Side-chain replacements in a minibinder against a DUF2007 domain-containing protein

The surface covered by the binder comprised β-strands and adjoining loops of a DUF2007 domain-containing protein from Bacteroidota, possibly one domain of a longer chain. The binder was a helical protein of 82 residues. All structures, and every gain, loss or lack of change in binding, were computed rather than measured.

Target sequence: MKDKLVNLVTYRYNHRAEILKDKLEEESIECFVTNASAFGQVIGFRVMVFEKDLEEAMKVYKHIQSLYEDHSTDVLEGPEEEEE

Starting binder: SLEEARLMARLKARFAELEKIFEEGEILLIPYLMNQMMAGKMSVDEAKKMVNRMFDSPEKIRLTFEFLDLYQQYVDAVRANN

The predicted pose of the binder on its target:
Amino acid sequence: MKDKLVNLVTYRYNHRAEILKDKLEEESIECFVTNASAFGQVIGFRVMVFEKDLEEAMKVYKHIQSLYEDHSTDVLEGPEEEEE
Amino acid sequence: SLEEARLMARLKARFAELEKIFEEGEILLIPYLMNQMMAGKMSVDEAKKMVNRMFDSPEKIRLTFEFLDLYQQYVDAVRANN
């Protein structure tokens, strides 16, 4: 079985990425946080999950975002399925 | 140092070749693994286990292992100069 990584969300701040990471782990969803390219740093903190887990990870993300409604500027790149 | 610069040049050349072969979803794993190895959060052997988990192609696995071994040499060189 081939597991592919996909980007769930990119946060402006590391602490927001770590909050989501902690919650995903509580739900037994593997996740990966980085702000690096192969040869340097990038803007923002990417939270990545395996493609097979994306649907469940989206539920966790939406719950977290509902708790932080006044902090919408913390998201630099939202999930593709999220509608405004 | 000269060794760090030489290793970095080799890494950049090798990564460019991987980008020609690997799909976008496959290539995303490599920068993550490099970051974890440089930070001391993951050994090269742990990184190789993840590569085995994600790749079906023996050729892609071999190419990625070779890249990670080269990157470990760079990590070692950086740490030796600190």

Initially, binder helix 1 lay against the target's A38–F39 loop, helix 2 crossed the strands at target L5, F32 and M48, and helix 3 approached target F50 and the N-terminus. Each variant was compared with the parent sequence, meaning the best design up to that point. All replacements were in the binder.

1. M54V+F55M altered the end of helix 3, where M54 lay against target D3, K4, L5 and F50, and F55 had no lasting contact. Predicted binding was stronger, and this became the parent sequence. V54 retained only target L5, while M55 brushed K2. Binder N52 and R53 gained backbone hydrogen bonds with target K2 and D3, respectively, suggesting that the main chains fitted together better.

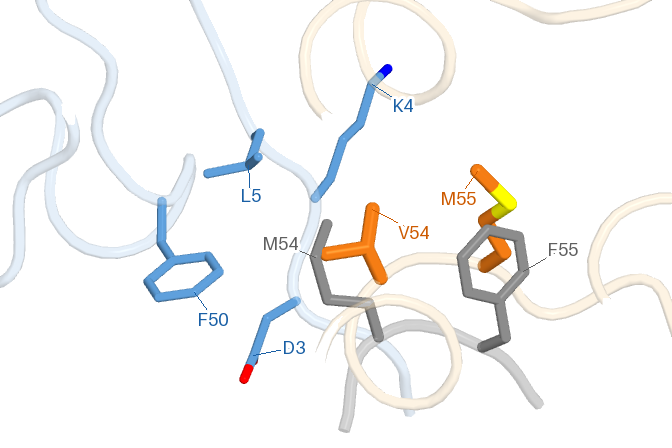
M54V+F55M beside target D3, K4, L5 and F50, with old side chains in gray, new ones in orange and target residues in blue. In every panel, a dashed line is a polar contact in that particular model; a bond that most other predictions lack is treated as absent in the text.

2. In R53I+M55Y, the outgoing arginine had formed salt bridges with target D3 and E30, bonded to the D3 backbone and rested on F50; M55 had grazed target K2. Predicted affinity was far lower, and no reliable binding pose emerged. Isoleucine cannot form salt bridges, a plausible cause, although the tyrosine may have contributed.

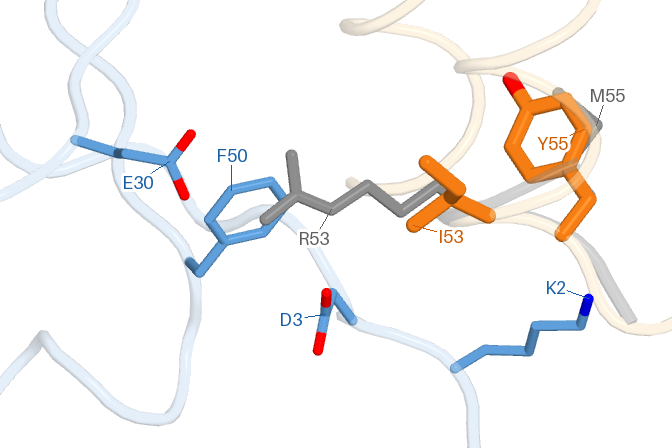
R53I+M55Y laid onto the parent's pose, near target K2, D3, E30 and F50.

3. G25A+D56A replaced a glycine just within reach of target L5 and an aspartate resting on target K2. The variant came out behind in the prediction. A25 met target K4, and A56 stayed against K2. Removing a negative charge near lysine need not have been the cause, and the contacts offered no clear explanation.

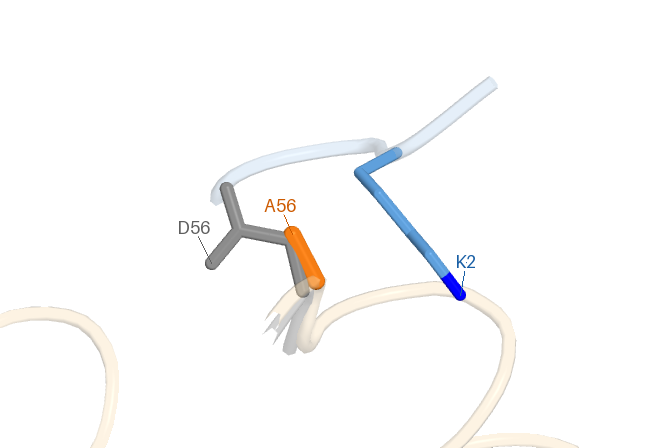
D56A beside target K2.

4. L11K+L28M exchanged two leucines, the first contacting target F39 and the second target R46 and M48. This variant was predicted to bind more weakly. M28 additionally reached target V6 and N7, but K11 found no steady partner, and binder M8 and F15 also left target F39. A charge within this nonpolar cluster probably loosened the hold of helix 1.

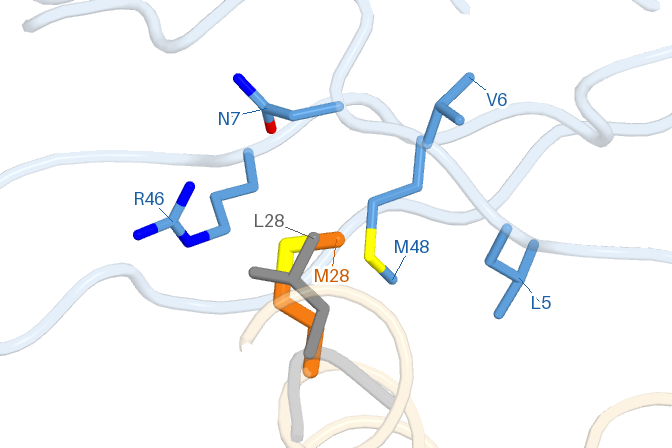
L28M among target L5, V6, N7, R46 and M48.

5. L29K changed a helix 2 leucine that sat against target L5. Predicted binding was much weaker, and the complex could not be modelled with confidence. Lysine presumably suited this hydrophobic contact poorly, since burying its charge would be costly.

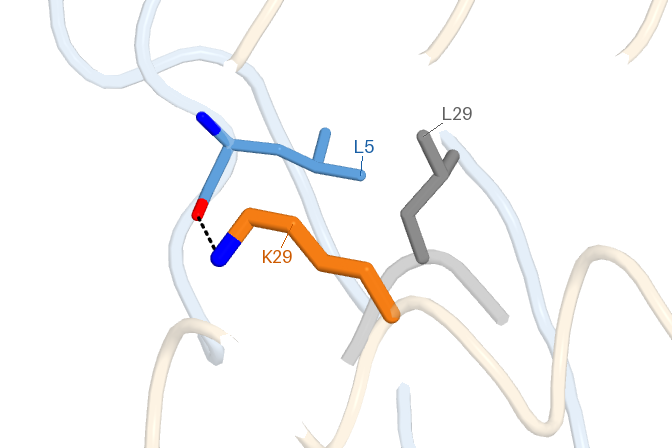
L29K next to target L5.

6. G25W+N52Q involved the glycine near target L5 and an asparagine whose backbone bonded to target K2. Predicted affinity was lower. W25 covered target K4 and L5, and Q52 kept the backbone bond. However, binder Y32 lost target M48, and binder R53 lost its backbone bond with target D3. The bulky tryptophan may have displaced the binder, though its effect was not isolated.

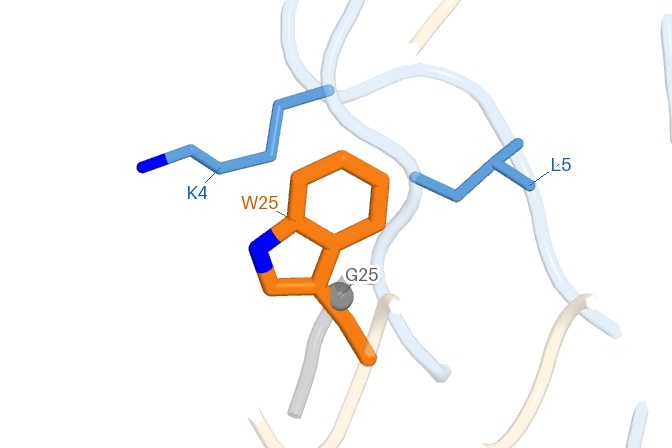
G25W beside target K4 and L5.

7. L28M alone replaced the leucine lying on target R46 and M48. It was predicted to bind more tightly and became the parent sequence. M28 contacted target L5, V6, N7 and M48, its flexible, unbranched chain apparently reaching further across the strands. This also implicated L11K in the setback of variant 4.

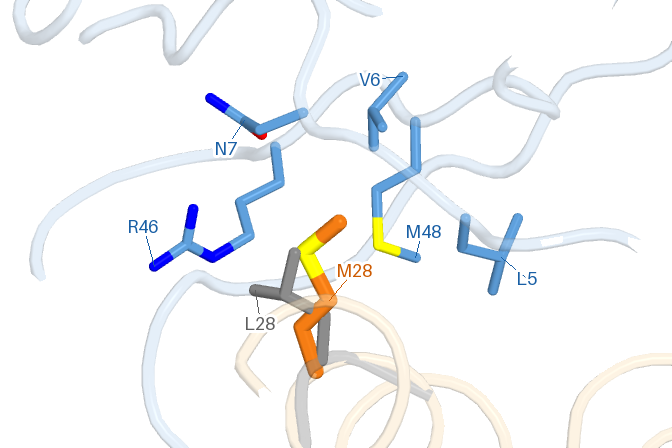
L28M with target L5, V6, N7, R46 and M48.

8. In P31S+D56S, the proline had lain against target S37 and A38 and made a backbone hydrogen bond to T34, while the aspartate had contacted target K2. The pair came out far behind in the prediction. S31 kept only target A38, S56 scarcely reached K2, and binder M28 lost target L5. The proline ring may have provided both a close fit and rigidity.

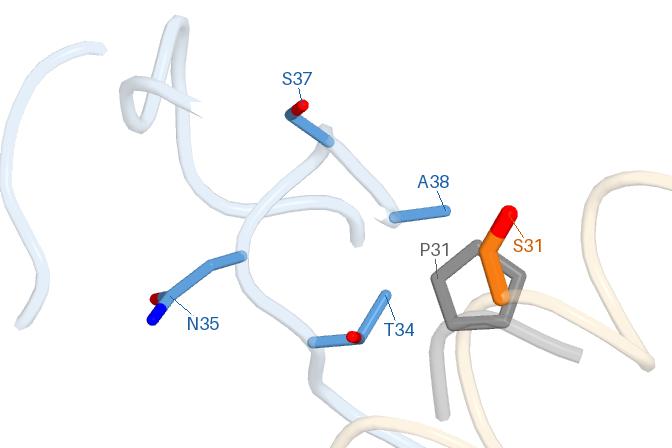
P31S near target T34, N35, S37 and A38.

9. M28I+V54L changed the methionine spanning target L5, V6, N7 and M48 and a valine lightly touching target K2, D3, L5 and F50. Predicted binding was considerably weaker. L54 settled against target D3, L5 and F50, but I28 retained only M48. Binder L29 left target L5, and binder P31 and R53 lost backbone hydrogen bonds. Either the shorter reach of isoleucine or crowding by leucine could have been responsible.

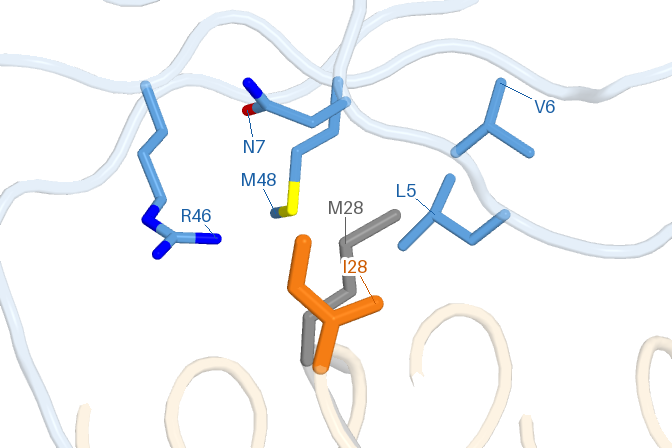
M28I among target L5, V6, N7, R46 and M48.

10. M50Y+R53M replaced a methionine lying on target F32 and the arginine engaging target D3, E30 and F50. Predicted affinity was much lower, with no dependable placement of the binder. As in variant 2, loss of the arginine's charge was a likely factor, but the larger residue at position 50 might also have interfered.

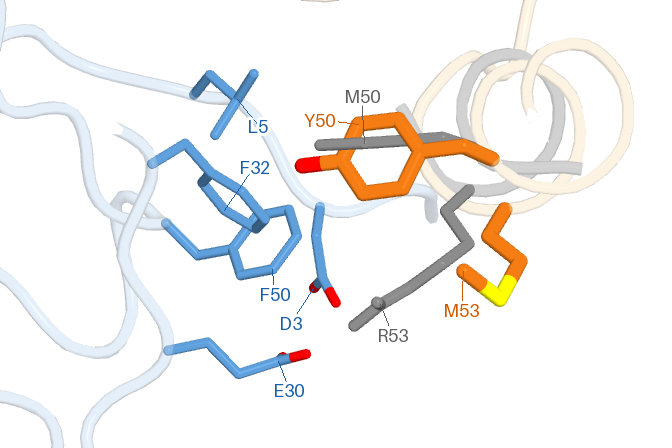
M50Y+R53M laid onto the parent's pose, near target D3, L5, E30, F32 and F50.

11. F15Y+D56P altered the phenylalanine against target A38 and F39 and the aspartate against target K2. The variant came out ahead in the prediction and became the parent sequence. Y15 preserved both contacts, whereas P56 only skimmed K2. Binder N35 gained a hydrogen bond to target N35, and binder R53 gained packing against target D3. Proline may have stiffened the loop, but neither replacement could be credited separately.

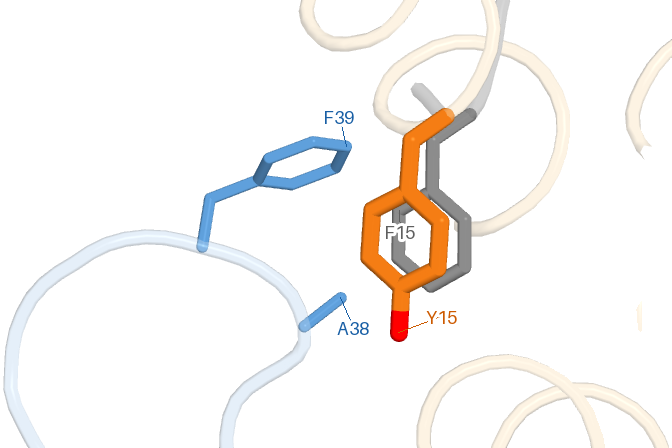
F15Y against target A38 and F39.

12. G25N+N35Q changed the glycine bordering target L5 and the asparagine hydrogen-bonded to target T34 and N35. Predicted affinity was higher, and both replacements entered the parent sequence. N25 bonded to the backbone of target L5, while Q35 bonded to target T34 and the backbone of target N35. Amides are well suited to exposed main-chain groups, and the alanine and tryptophan tried at position 25 had made no such bond. Either amide, or both, may have supplied the gain.

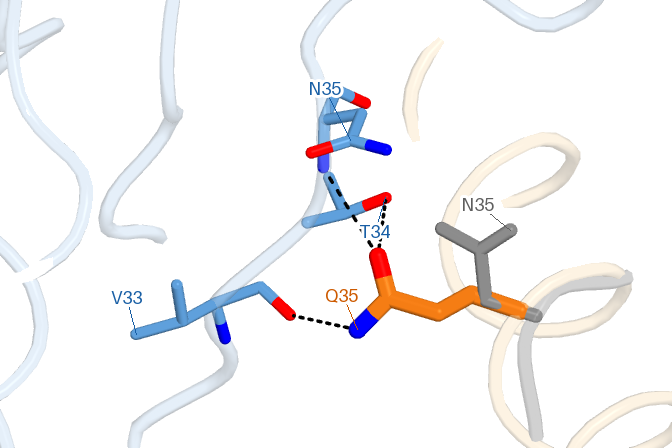
N35Q near target V33, T34 and N35.

13. P31H+Y32S replaced the proline against target S37 and A38 and the tyrosine that covered target F32, T34 and M48 and bonded to T34 through its backbone. The variant was predicted to bind far more weakly. H31 contacted target T34, A36, S37 and A38, but S32 merely grazed F32, V33 and T34, and binder M28 lost target L5 and V6. The histidine's wider contacts probably could not offset the missing tyrosine ring, and may themselves have shifted the helix.

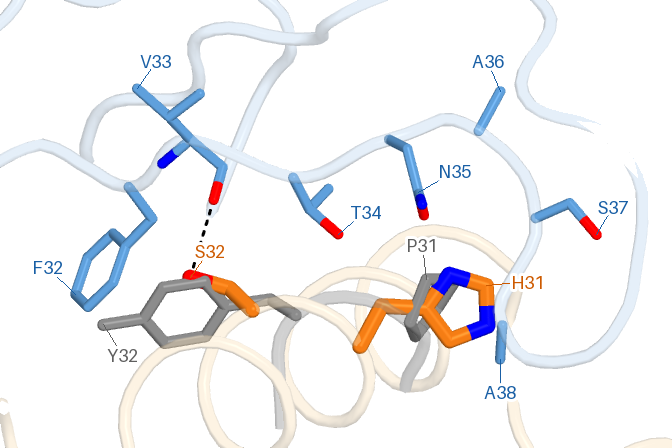
P31H+Y32S along target residues F32 to A38.

14. L29F+Y32K exchanged the leucine on target L5 and the tyrosine on target F32, T34 and M48. It fell far behind in the prediction, and its pose remained uncertain. Added bulk at position 29, a charge on the hydrophobic patch, or both may have spoiled the fit.

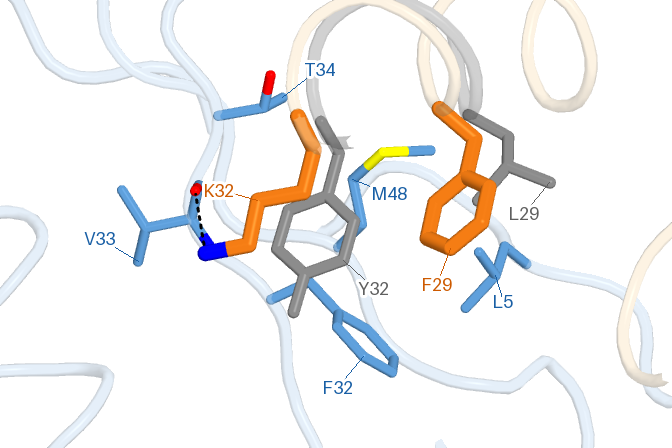
L29F+Y32K near target L5, F32, V33, T34 and M48.

15. Y32R changed only the tyrosine spanning target F32, T34 and M48. Predicted binding was much weaker. R32 kept its contacts with target F32 and T34 and added a hydrogen bond to the V33 backbone, but lost M48. Binder Q35 also lost its bond to the target N35 backbone. A new polar bond apparently could not substitute for aromatic packing, consistent with variants 13 and 14.

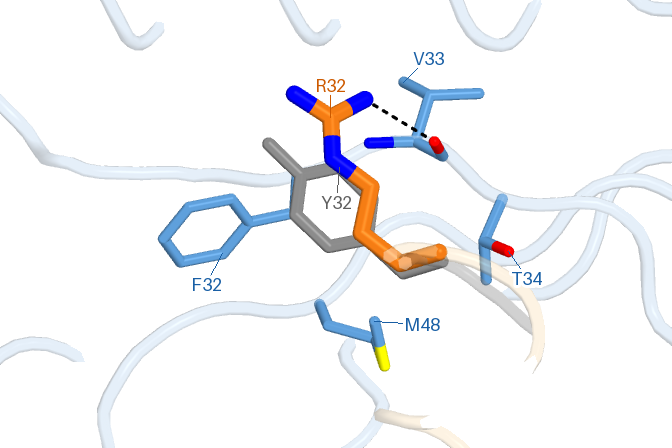
Y32R with target F32, V33, T34 and M48.

16. F67D replaced a helix 4 phenylalanine that only brushed target F39. Predicted affinity was far lower. D67 had no persistent target contact, binder P31 left target S37 and A38, and binder Y32 lost its backbone bond to target T34. So large an effect from a marginal contact suggested that F67 supported the binder's own core and thereby positioned helix 2.

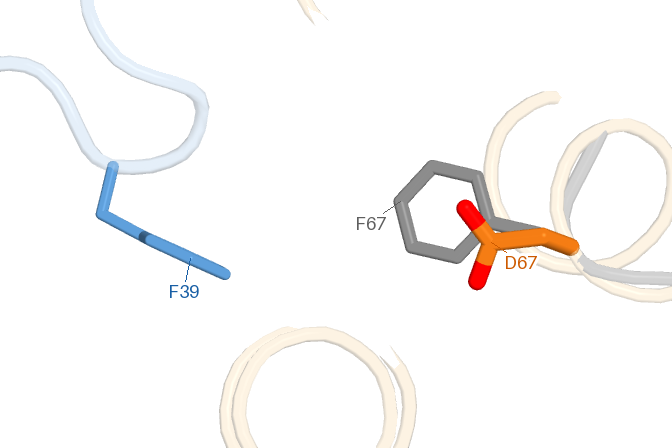
F67D near target F39.

The best design was variant 12, which carried F15Y+G25N+L28M+N35Q+M54V+F55M+D56P. It was predicted to bind far more tightly than the starting binder, with a confidently modelled interface.

Final binder: SLEEARLMARLKARYAELEKIFEENEIMLIPYLMQQMMAGKMSVDEAKKMVNRVMPSPEKIRLTFEFLDLYQQYVDAVRANN

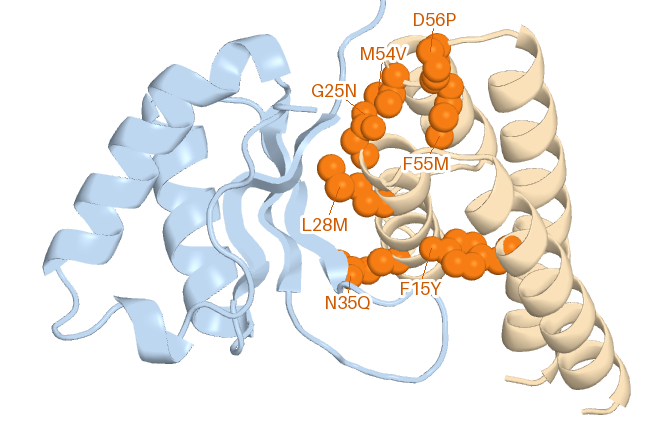
The final complex, with the target in pale blue, the binder in pale orange and side chains differing from the start as orange spheres.

Overall, the predictions favored a nonpolar centre on helix 2: flexible M28 across target L5, V6, N7 and M48, L29 against target L5, and aromatic Y32 over target F32 and M48. Binder M8, L11, K12, Y15 and M34 gathered around target F39, with P31 fitting the adjacent loop and F67 probably supporting the fold. Around these patches, the favored design placed amides at positions 25 and 35 against the target backbone, R53 against acidic target D3 and E30, and the main chain of residues 52, 53 and 55 along the target's N-terminus, although these polar features were never tested singly. The predictions argued most clearly against charges at positions 29, 32 and 67, and by comparison at position 11. Replacing P31 or R53 was also disfavored, though only in paired replacements.